A binder to this site on a MarR family transcriptional regulator from Actinomycetes faced a mixed chemical problem. Small hydrophobic side chains lay among acidic and basic ones, across helices and loops, so covering the nonpolar surface also meant accommodating polar groups that would otherwise bond to water.

The target sequence was: MTRPARPARSRRAASEGGGEDSDAFDAVIHAPQRLRICAMLDAVTHIEFSLVQERLGVSASVLSKHVSVLMDAGYVEQRKAVRDTRQRVWLELTAEGRAAYRGHVAALRKIVDQSPE

The starting binder, a nanobody, was: EVQLVESGGGVVQPGGSLRLSCAASGFTVRNAILYWYRQAAGIERELIASILVSGRTNYVDSVKGRFTISRDNSENTMYLQMNSLRAEDTGLYYCAAKVYDLWDSGGSGPYDYWGQGTLVTVSS

In silico complex, binder last:
């Protein structure tokens, strides 16, 4: 508390986001692996970390780094649960993350379909 | 070159209000995590408010309900609205940002940047 965290820390101290653009290019999402992660998470309610890792073909440490960035941005949540006597880690988009991902895709479509009309 | 420039500090009486601005250049505030810190004399710098890339905001308990962090993406500027100011709010206020590099494909970012601070004095 008394030591300021590196300016990346804080979830859930308080309150709500303000009114922001919905169809905005998003630099956090626009990294190759994070875009793929968001795309997978948008397709489902939640998905196990190990399955995302398998589908991306990356190490657990690489996936964990990208998940941490998305969590720090307020876009992804991670939950741990014990199922079948094993600890499983589940990932899901927050409402903000889903909106930001879909807005980012819309912004990309506008860029790639850009027309002077 | 990334720069953060605070303004809006000054002298105000208890119960008064003040709005701080943090003008950013060299990056887009929409794509950063943005922070306000304050430092009173003899005390470590304290994080008091943040706004995540998502727009979600966070506050420490001592300012919750009195201070509001916001950003204006069209002006590329972050703000701190401070209401119901108290003597203990006196200090040097810094803006800070964690910036995600658009061309960084997951390698080297994010990067942290700091402003130079603006002084707020609450006294009768």
């Amino acid at each position: 508390m008394t030591r300021p965290a590196r300016p990346a820390r804080s979830r859930r101290a308080a309150s709500e986001g303000g009114g922001e653009d919905s169809d905005a290019f998003d630099a956090v999402i626009h990294a190759p692996q994070r875009l793929r992660i968001c795309a997978m998470l948008d397709a489902v309610t939640h998905i196990e970390f190990s399955l995302v890792q398998e589908r991306l073909g990356v190490s657990a440490s690489v996936l964990s780094k990208h998940v941490s960035v998305l969590m720090d941005a307020g876009y992804v949540e991670q939950r741990k649960a014990v199922r079948d006597t094993r600890q499983r880690v589940w990932l899901e988009l927050t409402a903000e993350g889903r909106a930001a991902y879909r807005g980012h895709v819309a912004a990309l479509r506008k860029i790639v379909d850009q027309s002077p009309e | 070159e990334v720069q953060l420039v605070e303004s809006g500090g000054g002298v105000v009486q208890p119960g008064g209000s003040l709005r701080l601005s943090c003008a950013a250049s060299g990056f887009t505030v929409r794509n950063a995590i943005l922070y306000w810190y304050r430092q009173a004399a003899g005390i470590e710098r304290e994080l008091i408010a943040s706004i995540l890339v998502s727009g979600r905001t966070n506050y420490v308990d001592s300012v919750k309900g009195r201070f509001t962090i916001s950003r204006d993406n069209s002006e590329n500027t972050m703000y701190l609205q401070m209401n119901s100011l108290r003597a203990e709010d006196t200090g040097l206020y810094y803006c800070a940002a964690k910036v995600y590099d658009l061309w960084d494909s997951g390698g080297s970012g994010p990067y942290d940047y700091w402003g130079q601070g603006t002084l707020v004095t609450v006294s009768s």

All structures and binding outcomes here came from computation, and none from measurement. Residues are numbered sequentially along each chain, without an antibody numbering scheme. Each candidate made replacements in the working design, the best binder up to that point, and was compared with it.

## Candidate 1: L102W

L102W, in CDR3, was predicted to leave binding about the same. Leucine lay against target F25 and A27, and tryptophan also reached target H30 in a shifted pose. The broader contact brought no evident advantage, so leucine stayed.

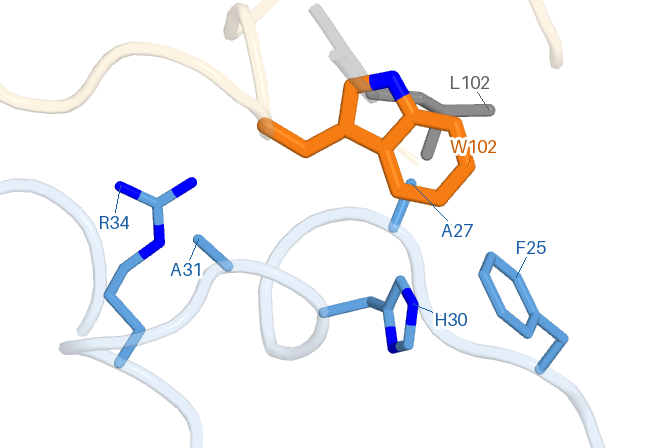
L102W is shown by target F25, A27, H30 and R34, with the old binder overlaid on the new pose (old side chain gray, new orange, target blue). These views use one predicted model apiece and draw its polar contacts as dashes; only those that persist from model to model count as bonds in the text.

## Candidate 2: S54K

The CDR2 replacement S54K was predicted to diminish binding and was dropped. Serine had hydrogen-bonded to the backbone of target A73 through both its backbone and its side chain, while resting against target G74, Y75 and E96. The variant could not be placed reliably. Lysine was probably too long for this niche, despite the nearby acid.

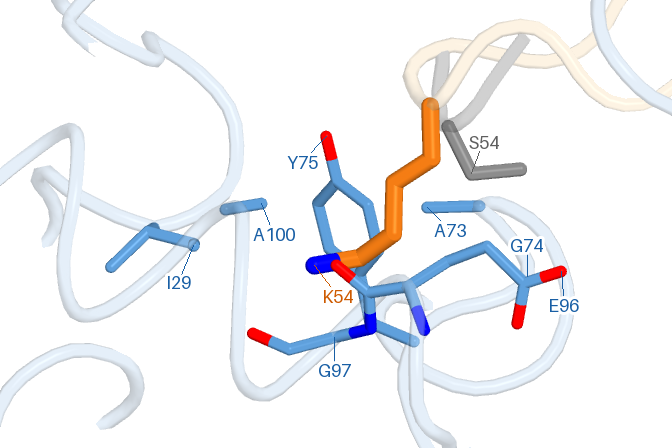
S54K is overlaid on the earlier pose near target A73, G74, Y75 and E96.

## Candidate 3: L102P

L102P was predicted to boost binding and entered the working design. The pose moved, and this CDR3 residue kept target A27 while exchanging target F25 for H30. Proline restricts backbone rotation, so it may have favored a suitable loop shape.

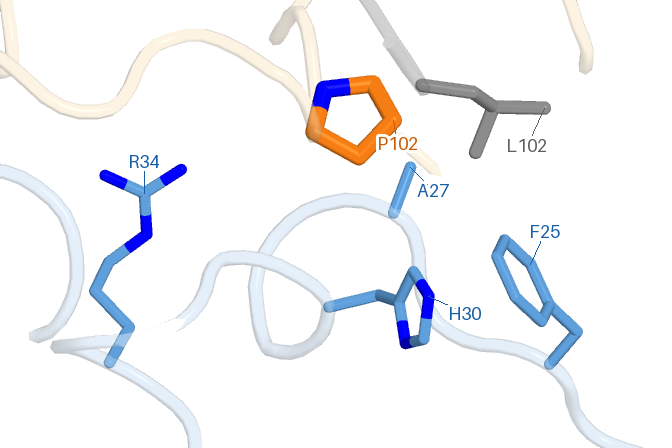
L102P appears with target F25, A27, H30 and R34.

## Candidate 4: S105T/G106T

Together, S105T/G106T were predicted to boost binding, and both were kept. Neither CDR3 position touched the target consistently just before or after the change, although the pose shifted. The contacts did not explain the gain, and neither threonine could be credited alone.

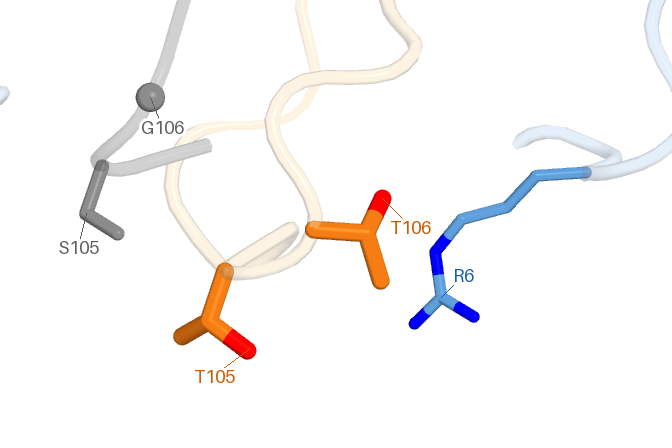
S105T/G106T is shown with target R6, the old binder overlaid on the new pose.

## Candidate 5: P102L

Restoring leucine with P102L was predicted to diminish binding, so proline remained. Although the pose changed, both residues now met target F25, A27 and H30. Their shared partners suggested that proline's advantage lay in shaping CDR3.

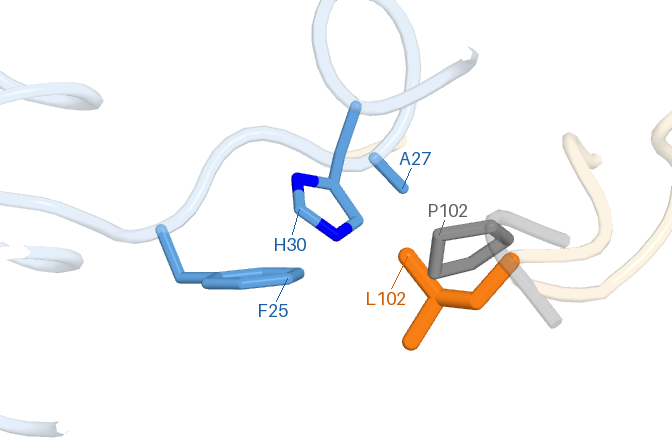
P102L is shown in the new pose beside target F25, A27 and H30.

## Candidate 6: N31R/S108Y

N31R/S108Y was predicted to diminish binding sharply and was discarded. In CDR1, N31 had rested on target A27 and hydrogen-bonded to its backbone, whereas S108 in CDR3 had no lasting partner. No dependable pose emerged. Loss of the asparagine's bond was a plausible cause, but the two replacements could not be separated.

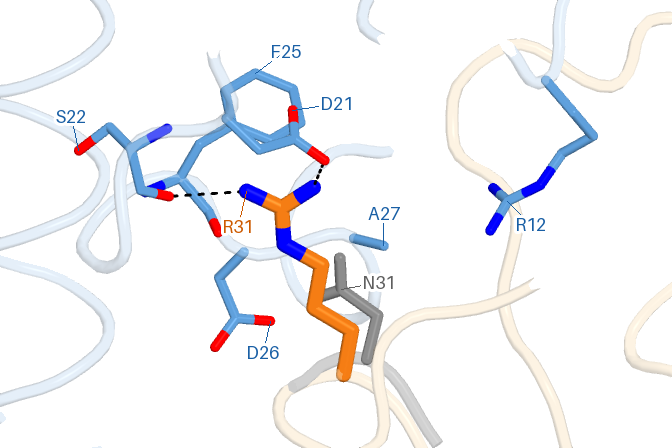
N31R appears near target F25, D26 and A27.

## Candidate 7: R56Y

R56Y, in CDR2, was predicted to diminish binding greatly, and arginine was retained. It had formed salt bridges with target E77 and E96 and lain against target T94. The variant's placement was uncertain, but a neutral tyrosine could not supply the charge pairing that this acidic patch appeared to favor.

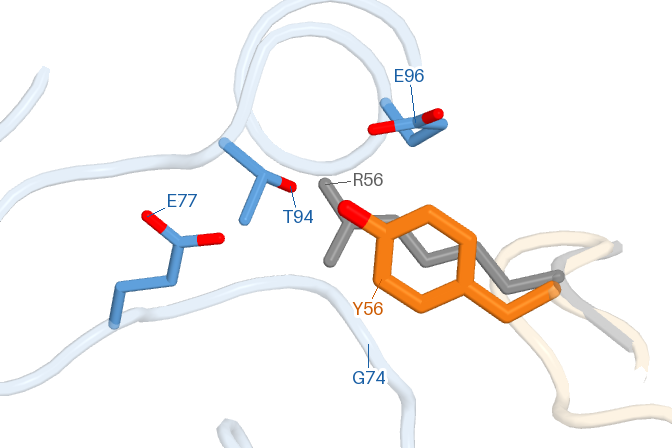
R56Y is overlaid on the earlier pose near target E77, T94 and E96.

## Candidate 8: F27Q

The CDR1 replacement F27Q was predicted to diminish binding severely and was rejected. Phenylalanine had only grazed target A14, too little to explain why the variant lacked a reliable pose. An aromatic residue here often supports CDR1 from within, a role glutamine may have failed to fill.

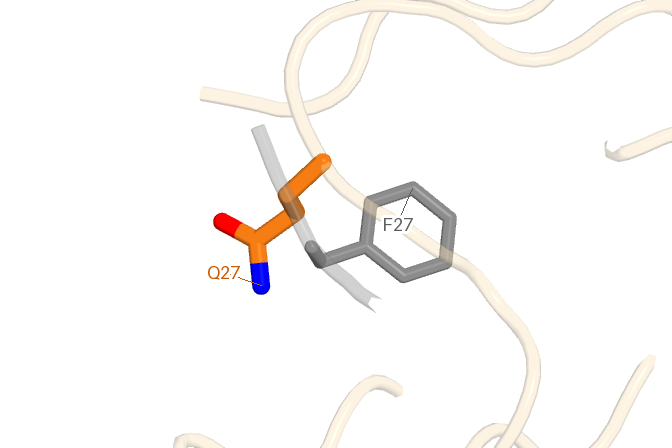
F27Q is shown with no target residue close enough to draw.

## Candidate 9: Y111R

Y111R was predicted to boost binding and was carried forward. Neither side chain at this CDR3 position held a steady contact, so the effect seemed indirect. As the pose shifted, binder P102 gained a backbone-to-backbone hydrogen bond with target A31, and binder D104 settled against target R34 in a salt bridge. These apparently outweighed binder R56's loss of target E77 and T94.

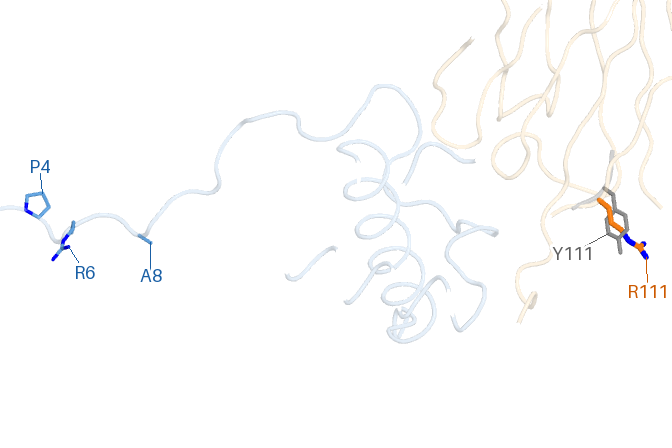
Y111R appears with target P4, R6 and A8.

## Candidate 10: T105I

T105I was predicted to diminish binding and was set aside. Threonine had touched target P32 and made a backbone hydrogen bond to target H66, and isoleucine kept neither contact. CDR3 also lost its links to target A31 and R34. In the altered pose, binder V53 bonded to the backbone of target A73 and binder R56 regained target E77, apparently without making up the loss.

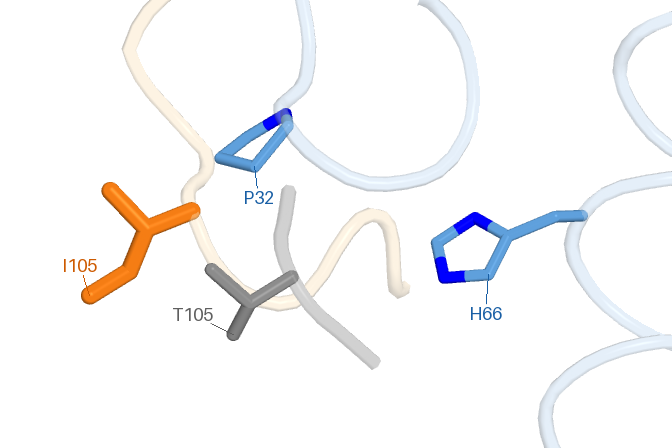
T105I is shown beside target P32 and H66.

## Candidate 11: N31W

N31W was predicted to diminish binding steeply, so asparagine stayed. It had fitted against target D26 and A27 and bonded to the latter's backbone, while the variant yielded no trustworthy pose. As with the arginine-bearing candidate, a bulky side chain probably could not reproduce that short polar contact.

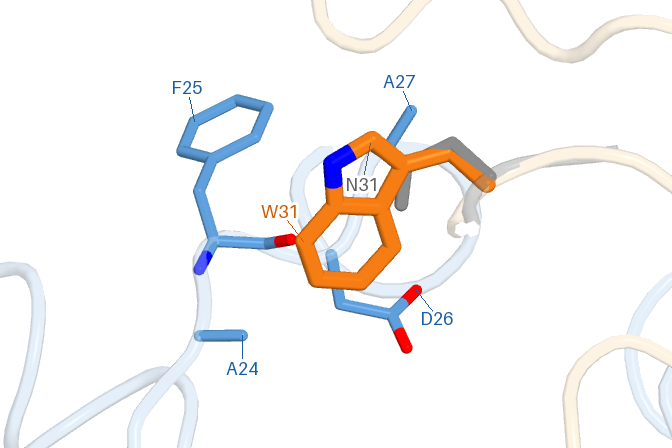
N31W is overlaid on the earlier pose near target A24, F25, D26 and A27.

## Candidate 12: I33V/W103F

Predicted binding hardly changed with I33V/W103F, and the pair was not adopted. In CDR1, isoleucine had pressed against target D72, which valine only brushed. In CDR3, tryptophan's contact with target P32 gave way to glancing contacts with target H30 and P32 as the pose shifted. Neither original contact seemed essential, though opposing effects could have cancelled.

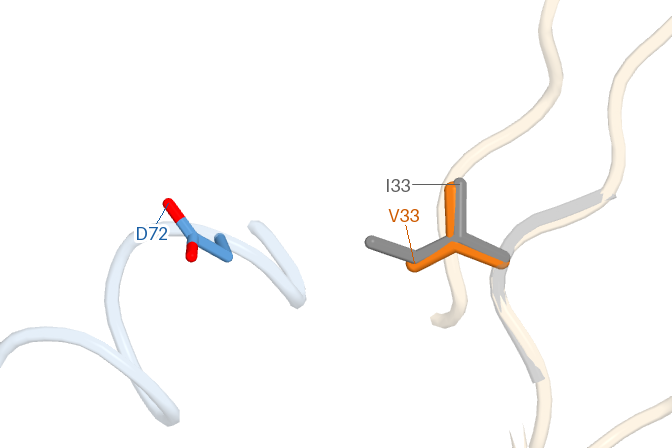
I33V is shown in the new pose beside target D72.

## Candidate 13: I33T

I33T was predicted to boost binding and joined the working design. Threonine only skimmed target D72, where isoleucine had packed. Valine had loosened that contact too, without a gain, albeit alongside another replacement. Threonine's hydroxyl may have better suited the hydrated surroundings of a carboxylate, but no new bond accounted for the result.

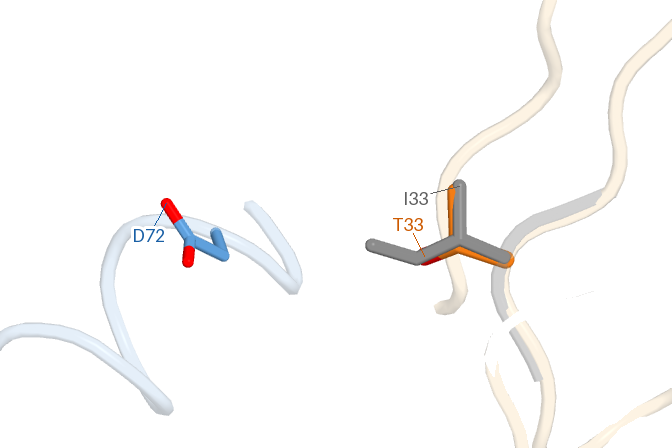
I33T is shown in the new pose beside target D72.

## Candidate 14: W103Y

W103Y left predicted binding essentially level, and tryptophan remained. By now it only grazed target H30, while tyrosine lightly touched target H30 and P32 in a shifted pose. Such marginal contact probably gave the target little means of distinguishing the rings.

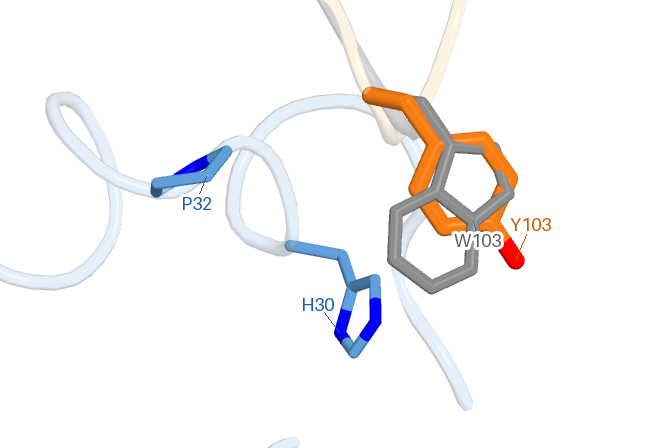
W103Y is shown in the new pose near target H30 and P32.

## Candidate 15: T105D

T105D was predicted neither to boost nor to diminish binding appreciably, and was not kept. Aspartate preserved the backbone hydrogen bond to target H66, and the backbone of binder D101 gained one to target R34. Set beside the isoleucine result, this suggested that polar side chains better maintained the loop's placement.

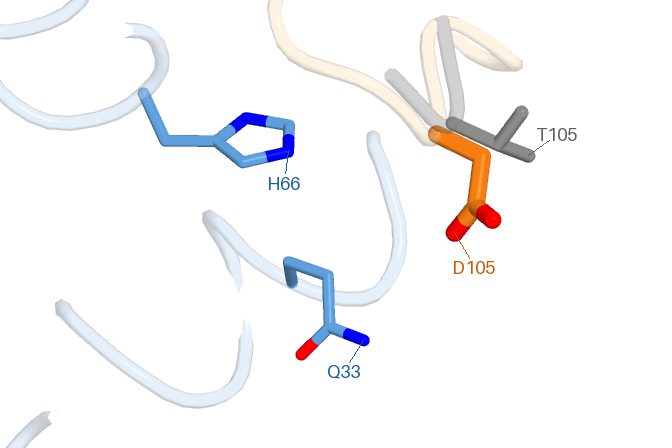
T105D is shown in the new pose near target Q33 and H66.

## Candidate 16: G107Y

G107Y, in CDR3, was predicted to diminish binding greatly, so glycine stayed. Its backbone hydrogen bond to target H66 gave way to tyrosine packing against target K65, H66 and V69. Meanwhile, binder P102 and D104 lost their bonds to target A31 and R34. The ring seemingly gained surface at the expense of the loop's polar network.

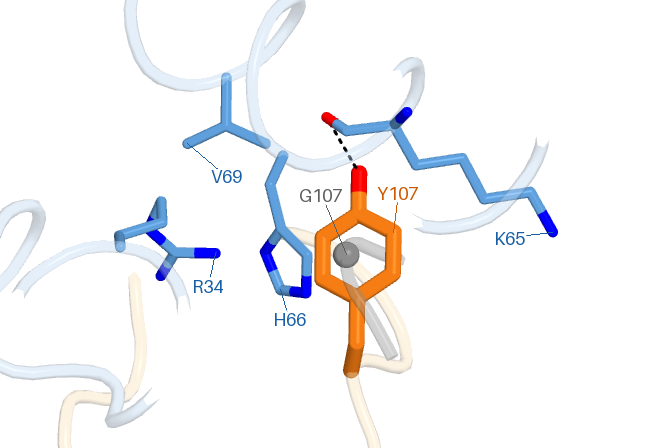
G107Y appears with target R34, K65, H66 and V69.

## Candidate 17: S54E/Y100R

S54E/Y100R was predicted to diminish binding sharply and was discarded. S54 in CDR2 had bonded to target A73, and Y100 in CDR3 had covered target V28 and V69. The variant had no reliable placement. Glutamate may have been crowded, or repelled by target E96, and arginine may have suited the valines poorly. Either or both could have been responsible.

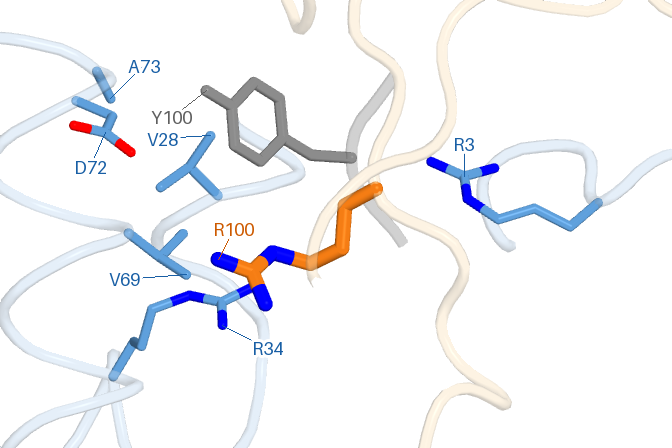
Y100R is overlaid on the earlier pose near target V28, V69, D72 and A73.

## What the site favored

The best design carried I33T/L102P/S105T/G106T/Y111R. Together these replacements were predicted to boost binding greatly over the start, with moderate confidence in the modelled interface.

Its sequence was: EVQLVESGGGVVQPGGSLRLSCAASGFTVRNATLYWYRQAAGIERELIASILVSGRTNYVDSVKGRFTISRDNSENTMYLQMNSLRAEDTGLYYCAAKVYDPWDTTGSGPRDYWGQGTLVTVSS

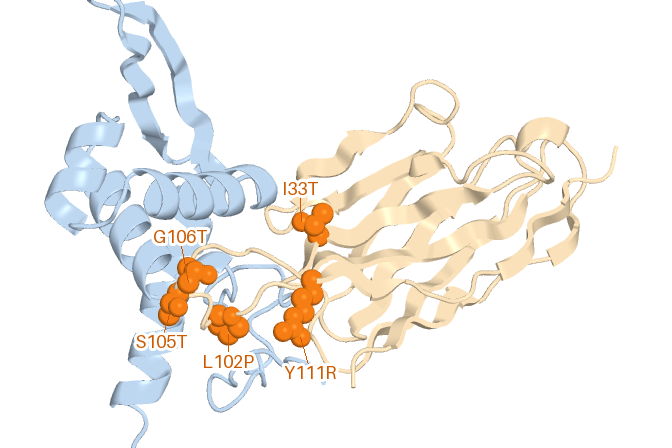
The final complex is shown with the target pale blue, the binder pale orange and the replaced side chains as orange spheres.

The predictions favored a hydrophobic center bordered by well-matched polar groups. Binder L52, V53 and Y100 collectively covered target V28, V69, A73 and Y75. Compact, polar N31 and S54 on the binder bonded to the target backbone at A27 and A73. Binder R30, R56 and D104 supplied opposite charges for target D26, E96 and R34, respectively.

In CDR3, the predictions preferred proline at 102, a polar residue at 105 and glycine at 107, whose backbones bonded to target A31 or H66. They also favored binder F27, T33 and R111, despite little direct contact. The changes to avoid were bulk at binder positions 31, 54 and 107, loss of the positive charge at 56 or the ring at 27, and isoleucine at 105. Touching more of the target was no assurance of better predicted binding, particularly when it cost backbone hydrogen bonds and salt bridges.